# Mutating a minibinder against ACR

The target is ACR from Rhodobacterales, possibly a single domain of it: MPSLWSRLTQFVTAGAGAVVLSLSLSGAVAAETACNPDQISLRGPWGSAQFSIEIADTAEERAQGLMHRASMPRGAGMLFVYDYPQRTAFWMKNTLIPLDMLFIDKSGVVTHIHENAIPGDLTPIEGGDKVFAVLEINGGLAARYGMTEGTQTRHEIFSKFGAIWAC

The starting design is a 67-residue minibinder: NYPLELTEEEYEEAEEEAKKPSFQKAAAEIKEIKEKNGIVKESDLKRVAKKYGVDYKTFIKYLFYAR

Computed backbone of the complex, before any changes:
Amino acid sequence: MPSLWSRLTQFVTAGAGAVVLSLSLSGAVAAETACNPDQISLRGPWGSAQFSIEIADTAEERAQGLMHRASMPRGAGMLFVYDYPQRTAFWMKNTLIPLDMLFIDKSGVVTHIHENAIPGDLTPIEGGDKVFAVLEINGGLAARYGMTEGTQTRHEIFSKFGAIWAC
Amino acid sequence: NYPLELTEEEYEEAEEEAKKPSFQKAAAEIKEIKEKNGIVKESDLKRVAKKYGVDYKTFIKYLFYAR
């Protein structure tokens, strides 16, 4: 006759160990995706907006920028990213489309807006002394949304120095 | 659309270069061209640099960082 104690041992061992391990591993999928790295969000007294972005975070990529582009989708932009806050100036060399430039500090706050930068204009556009990122969007959109200095932005890049609008 | 990225040494050079009378005259004329025409073209930069005897590459490089 099989003993009753051998069945009880099998039930206890199988039920406790397997359940605990399965629950622990499933928790790793709960990693939050609060920010899509391919998007930047903006908010202010004027409302909110979101753009699909390309990142330029190397000297070579920043030097290329949006040069030679015949057009850019209305909801698209380019986010220029520096390693550290620095003095920044931009120009429209080899740029075929009008752009709005939003100069952004290390916390994600827009500190200066240059509207309707003129295609091919080599006049210096001063961004300020403590620029960490620059968002370029189609010219006229900043005015259309009513974007102002003090606009808050959200993107994972701002976590490096303490984001005002965290992901 | 194109940032000019300078080292700390290049920033010091830009400030020193911007004090030169020939550079100041050239930069002032570029400002006048922008005010009059609404745009500054590469031909304007080349012409003005030549007029005041300023090296073109030096002029472009430091124009954006000169006060």

The binder's N-terminal loop lies against target R62, F90 and W91 and their neighbors. Its middle section, from K34 to L45, meets the target loop around D121 and L122, while its fourth helix rests on target R87, W91 and P124.

All structures and effects on binding described here are computed, not measured. Each mutant is made from the best design so far and compared with it.

## The N-terminal loop and the supporting helices

What happens with Y2E, P3L, G38Y and E42I together? Binder Y2 touches target A63, M67 and W91, and P3 touches target R62, F80 and F90. Binder G38 grazes target I118 and D121, and E42 leans on target L122.

This mutant is predicted to bind much more weakly. It has no reliable bound model, so the loss cannot be traced to any one mutation.

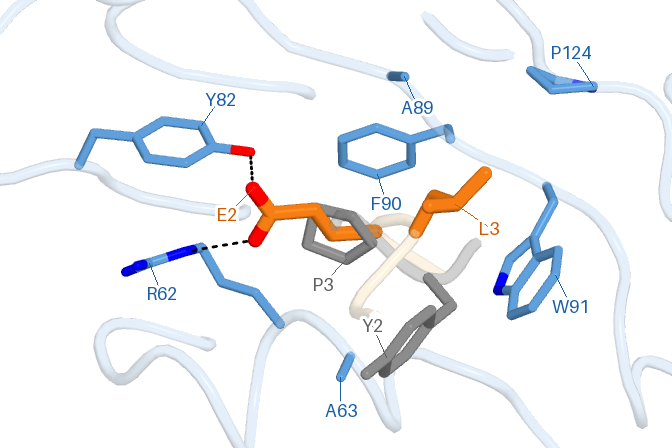
Y2E and P3L, with old side chains in gray, new ones in orange, and target residues including R62, F90 and W91 in blue. In every panel, a dashed line is a polar contact in that particular model; a bond that most other predictions lack is treated as absent in the text.

How does the binder respond to N1D, Y2N, P3D and A27K? Besides replacing Y2 and P3, this removes N1, which hydrogen-bonds to target L66, W91, T95 and E136. Binder A27 has no lasting target contact.

Predicted binding is about the same, and the starting design stays. Binder D1 and N2 only brush the target, D3 rests on target W91, and Y65 gains contact with target A89. The loop's original contacts therefore seem replaceable.

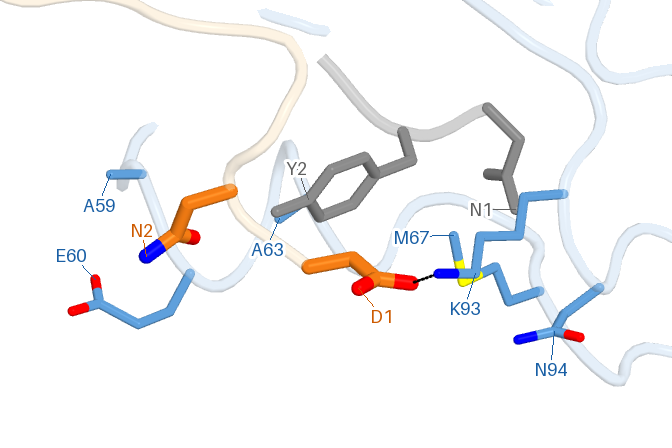
N1D and Y2N near target A63 and M67, with the old binder overlaid on the new pose.

What do N1V, E42S, I60L and F64L do? Alongside the changes at N1 and E42, these alter the fourth helix, where I60 and F64 press on target W91 and F64 also meets target P124.

Binding is predicted to be much weaker. Binder V1 loses the hydrogen bonds, S42 hardly reaches target L122, and L64 leaves target W91, although L60 keeps that contact. Any of these losses could contribute.

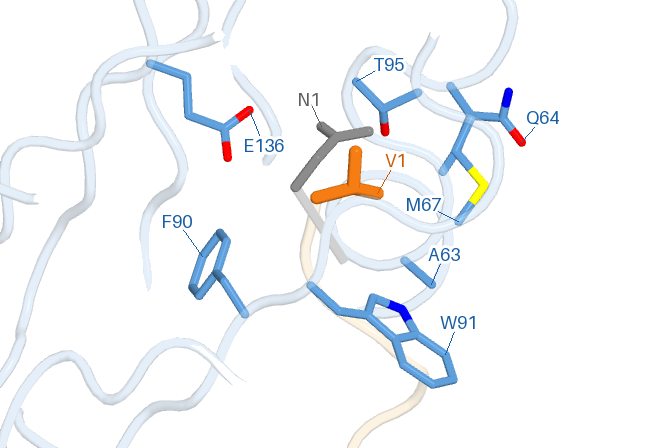
N1V among target M67, W91, T95 and E136.

What about N1F, E5Q, K34R and F64Y? Binder N1 and F64 both contact target W91, while E5 and K34 form salt bridges with target R62 and D121, respectively.

The combination is predicted to bind far more weakly, with no dependable placement on the target. A bulky ring at position 1 or the lost charge at position 5 might be responsible, but neither is tested alone.

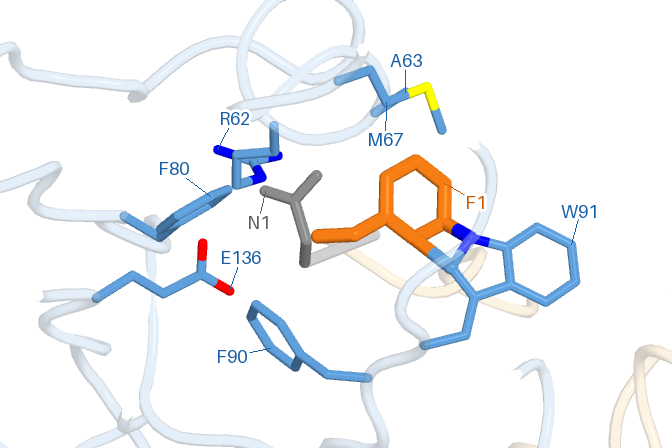
N1F beside target R62, F80, F90 and W91.

Where do N1D, V40T, E42K and Y65Q lead? Along with N1 in the loop and E42 on target L122, they replace two residues that make backbone hydrogen bonds: V40 to target D121 and L122, and Y65 to target R87.

The prediction is much weaker binding, again without a trustworthy pose. N1D is tolerated in an earlier combination, so suspicion leans toward the other three mutations.

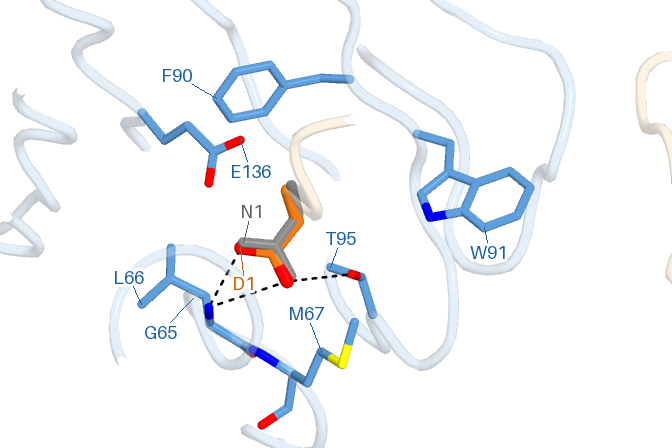
N1D near target L66, W91, T95 and E136.

## Around target F90 and W91

Does F64M alone change anything? The binder's phenylalanine lies against target W91 and P124.

The mutant is predicted to bind about as tightly and is not kept. Binder M64 touches target A89 and P124, suggesting that a flexible hydrophobic chain can stand in for the ring.

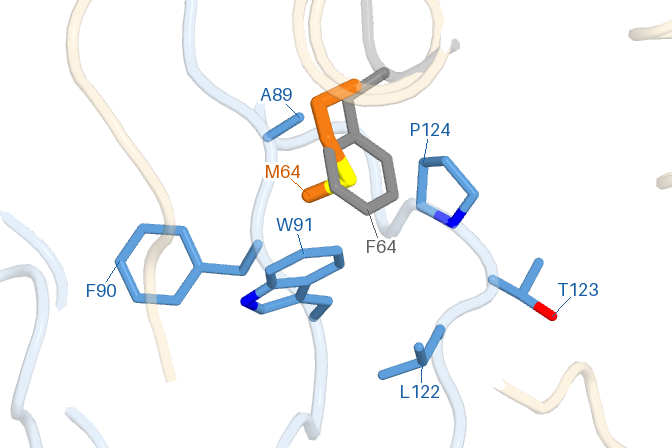
F64M beside target A89, W91 and P124.

What does Y2Q do? The tyrosine contacts target A63, M67 and W91, pairing its backbone with that of the tryptophan.

This mutant is predicted to bind more tightly and becomes the best design so far. Binder Q2 pairs with the backbone of target R62, hydrogen-bonds to target Y82 and touches target F90. Its neighbors shift too: P3 moves onto target W91, and N1 trades target G65 and L66 for target M67 and a further hydrogen bond to W91. A slimmer, polar side chain may let the loop settle more favorably.

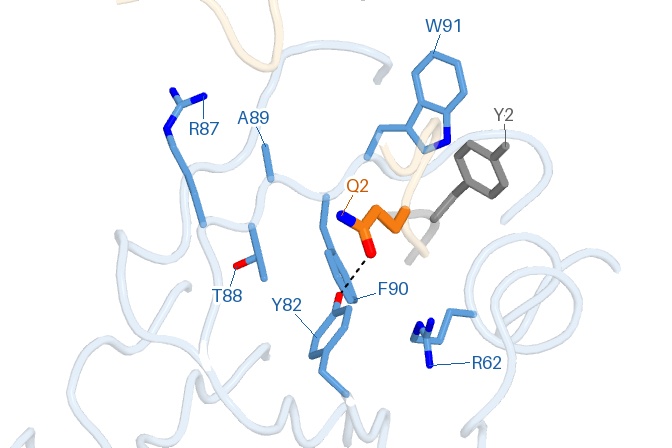
Y2Q with target R62, Y82, F90 and W91.

With Q2 in place, what is the effect of P3A? The proline now rests on target W91.

The alanine version is predicted to bind more weakly. Binder A3 pairs with the backbone of target R62 and touches target F90, while N1 exchanges hydrogen bonds to target W91 for ones to target L66 and T95. The rearrangement apparently costs more than it returns.

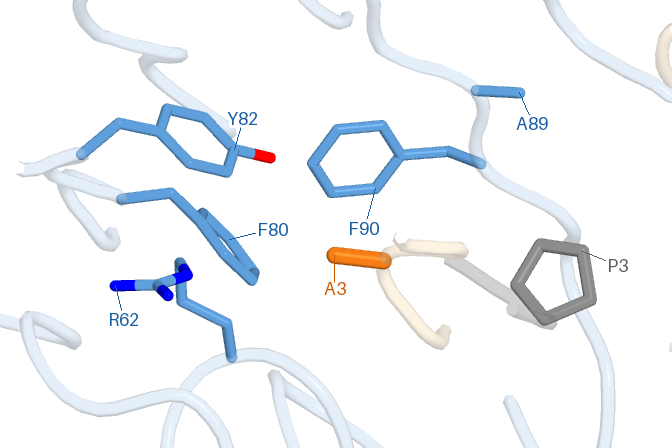
P3A near target R62 and F90, with the old binder superimposed on the new pose.

How do P3S, E5T, K34N and G38R fare? Binder P3 touches target W91, E5 and K34 bridge to target R62 and D121, and G38 skims target I118 and D121.

Predicted binding weakens sharply. Binder S3 hydrogen-bonds to target R62 and Y82, T5 touches target Y82, N34 bonds to target T123, and R38 adds little. Both salt bridges are gone, a plausible cause, though Q2 also loses its backbone bond to target R62.

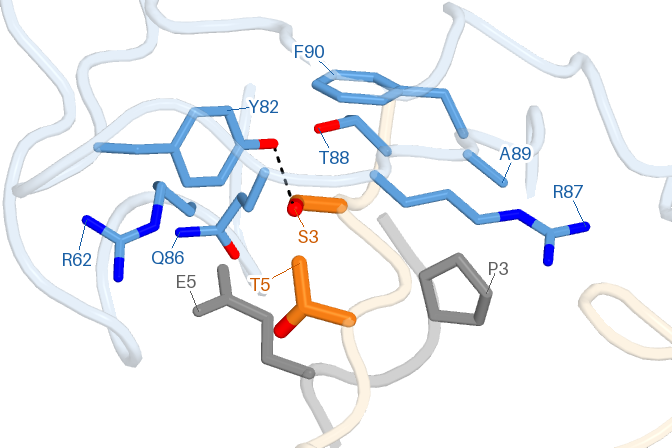
P3S and E5T near target R62, Y82 and F90, with the old binder laid over the new pose.

What comes of E5L, I39T, E42R and L63F? Binder E5 meets target A59 and R62, I39 lies on target G120 and D121, E42 touches target L122, and L63 just reaches target P124.

The mutant is predicted to bind much more weakly, and its pose is too uncertain to interpret. Removing two acidic residues from the interface may contribute.

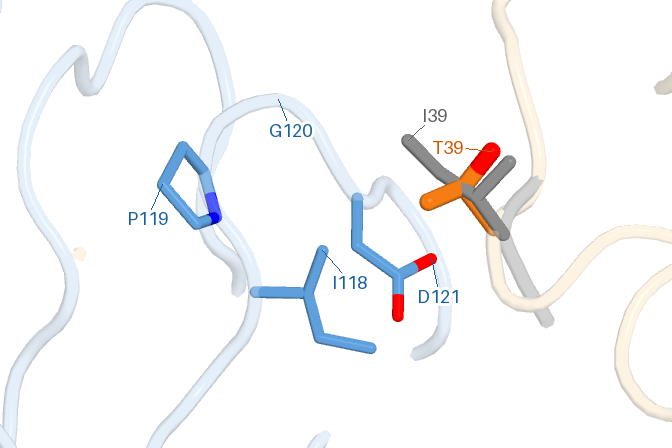
I39T beside target I118, P119, G120 and D121.

What if P3G takes away the proline ring that rests on target W91?

Predicted binding hardly changes, and proline stays. Binder G3 pairs with the backbone of target A89, N1 regains target G65 and L66 while losing a bond to target W91, and Q2 settles against target R62. The new contacts may offset the missing ring.

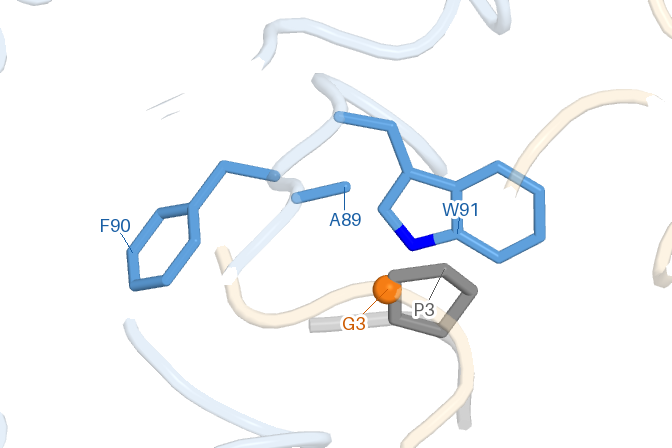
P3G with target A89, F90 and W91.

## The target loop around L122

How does L45K affect the interface? This leucine in the binder's third helix sits against target L122.

The lysine mutant is predicted to bind far more weakly, and no reliable pose emerges. A charged group is probably costly where two hydrophobic side chains otherwise shield each other from water.

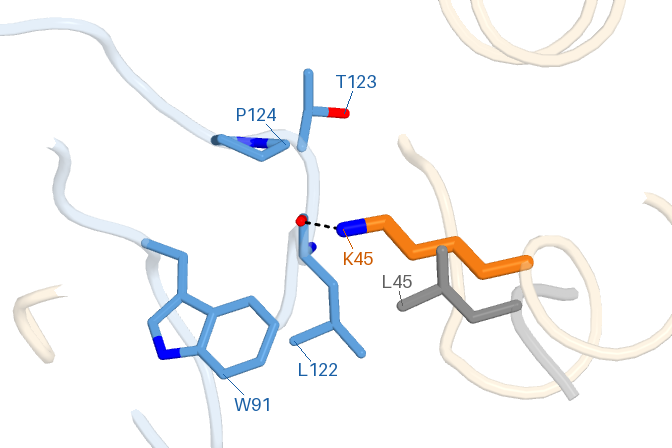
L45K near target W91, L122 and P124.

And what of I39P, at a binder loop residue lying on target G120 and D121?

Much weaker binding is predicted. The proline still touches target D121 and reaches target I118, so local contacts explain little. Its rigid backbone may strain the segment where V40 bonds to the target. Farther away, N1 and Q2 lose hydrogen bonds to target W91 and R62.

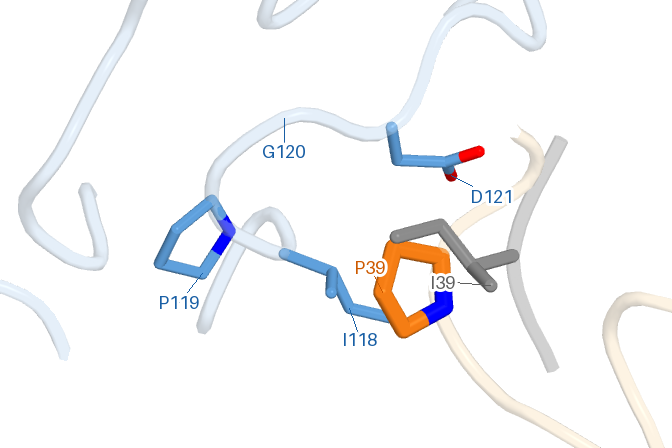
I39P against target I118, G120 and D121.

What does reversing a charge with E42K do? The binder's glutamate leans on target L122.

This single mutation is predicted to make the binder hold much more weakly. Binder K42 scarcely reaches target L122, and repulsion from nearby target K93 may add to the loss.

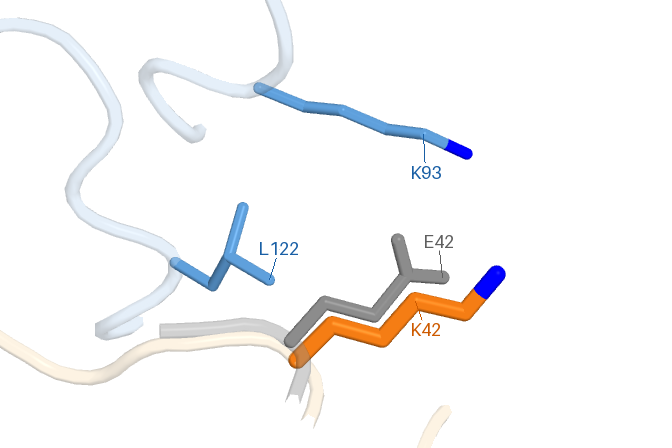
E42K with target K93 and L122.

How does E42R compare, replacing the same glutamate on target L122?

It too is predicted to bind much more weakly than the best design so far. Binder R42 loses the leucine contact and brings its positive charge close to target K93. Both substitutions fit the idea that glutamate offers useful packing along with a charge suited to that lysine.

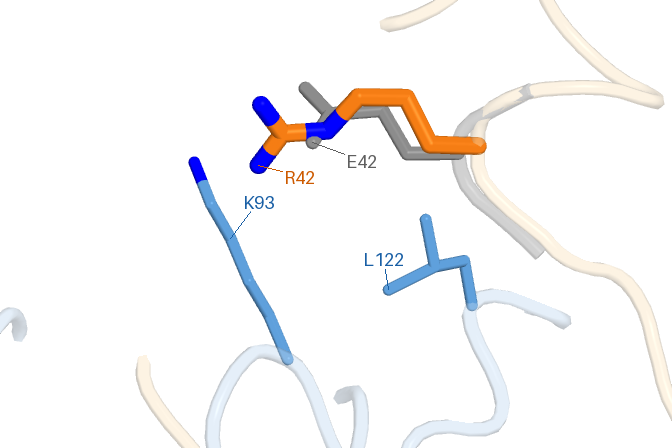
E42R with target K93 and L122.

## The target surface from R87 to W91

What results from P3A, L4Y, F23Y and K25E? Binder P3 rests on target W91, whereas L4 and the second-helix residues F23 and K25 make no persistent target contact.

The mutant is predicted to bind more tightly, and all four mutations carry forward. Binder A3 pairs with the backbone of target R62 and touches target F90. Binder Y4 pairs with the backbone of target A89 and lies on target W91, while Q2 gains a backbone bond to target A63.

Since P3A alone weakens predicted binding, its partners evidently matter. Binder Y4 may take over the proline's role on the tryptophan, but its effect is not separated from those of the helix mutations, which remain off the interface.

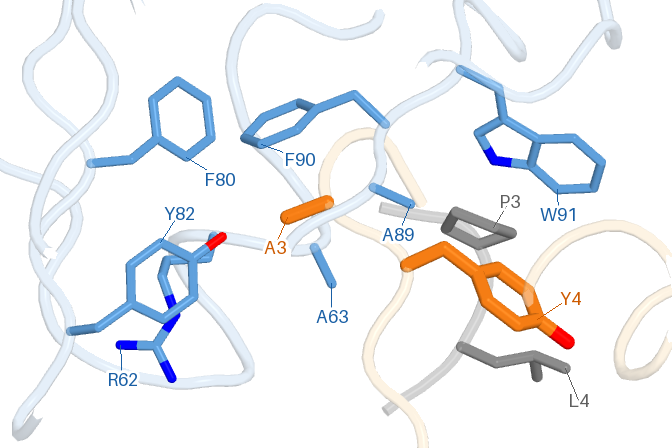
P3A and L4Y near target R62, A89, F90 and W91, with the old binder overlaid on the new pose.

Do N1Q, K46E, F64M and R67A shift the balance? Binder N1 now contacts target A63 and W91, K46 has no regular partner, and F64 covers target A89, W91 and P124. Binder R67 bridges to target D129 but sits near the like charge of target R87.

Binding is predicted to stay roughly level, so these mutations are left behind. Binder Q1 and M64 keep similar contacts, E46 stays clear, and A67 touches target P124 and E126. Losing an attraction and a repulsion at position 67 may cancel out.

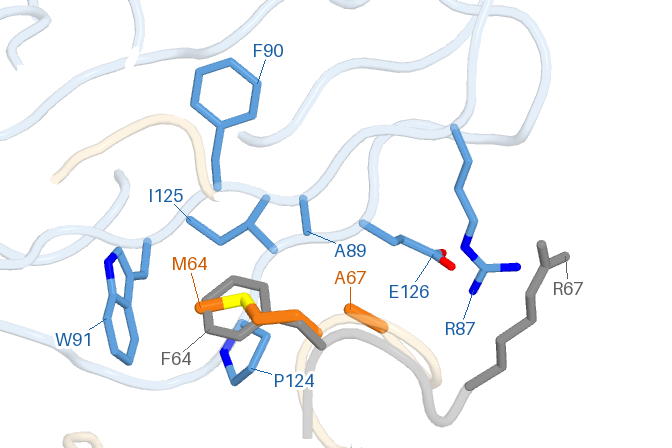
F64M and R67A near target R87, W91, P124 and E126.

What happens when K46E and F64M come with P21L and Y23F instead? Of the original residues, only F64 steadily engages the target, at A89, W91 and P124 and through a backbone bond to R87.

This mutant is predicted to bind more weakly and is dropped. Binder M64 keeps the packing without the backbone bond, as in the previous mutant, and the other three stay off the target. Contacts do not explain the decline, though P21L or Y23F might alter the binder's second helix.

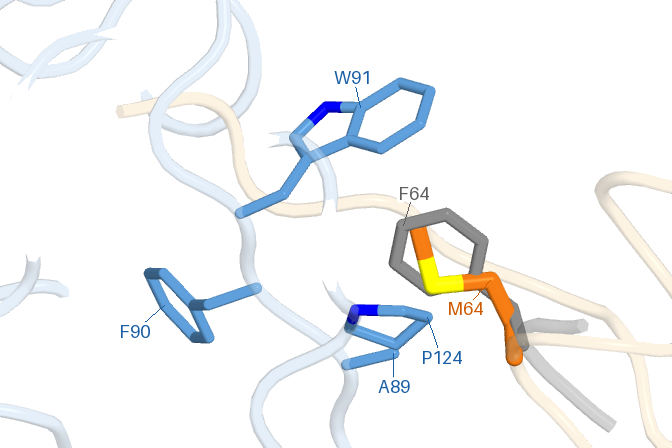
F64M against target A89, W91 and P124.

## The whole interface

The best design overall carries Y2Q, P3A, L4Y, F23Y and K25E, and is predicted to bind much more tightly than the start. Its sequence is: NQAYELTEEEYEEAEEEAKKPSYQEAAAEIKEIKEKNGIVKESDLKRVAKKYGVDYKTFIKYLFYAR

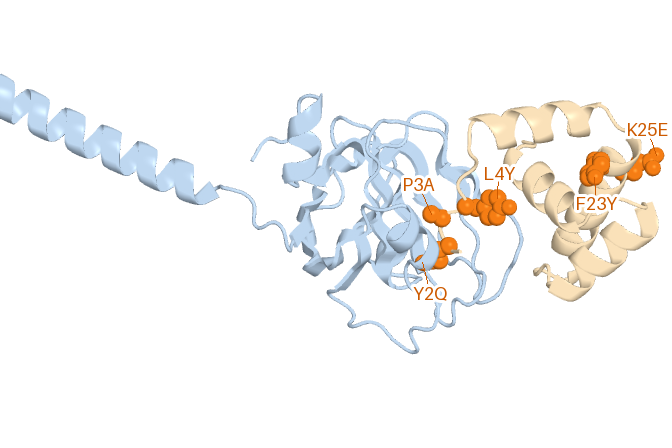
The final complex, with the target in pale blue, the binder in pale orange, and side chains that differ from the start as orange spheres.

The predictions favor an N-terminal loop that hydrogen-bonds through its backbone to target R62, A63, A89 and W91. Glutamine suits binder position 2, where it finally also bonds to target L66 and E136. Alanine at 3 is favored only in the combination that includes an aromatic tyrosine at 4, so this loop is best judged as a unit.

Around target L122, the predictions favor isoleucine at binder position 39, backbone hydrogen bonds from V40, glutamate at 42 and hydrophobic leucine at 45. Target W91 and P124 are covered by hydrophobic residues at binder positions 60 and 64, with phenylalanine or methionine serving at 64. The salt bridges from binder E5 and K34 look worth keeping, although neither is tested alone. The clearest things to avoid, by these predictions, are proline at 39 and positive charge at 42 or 45.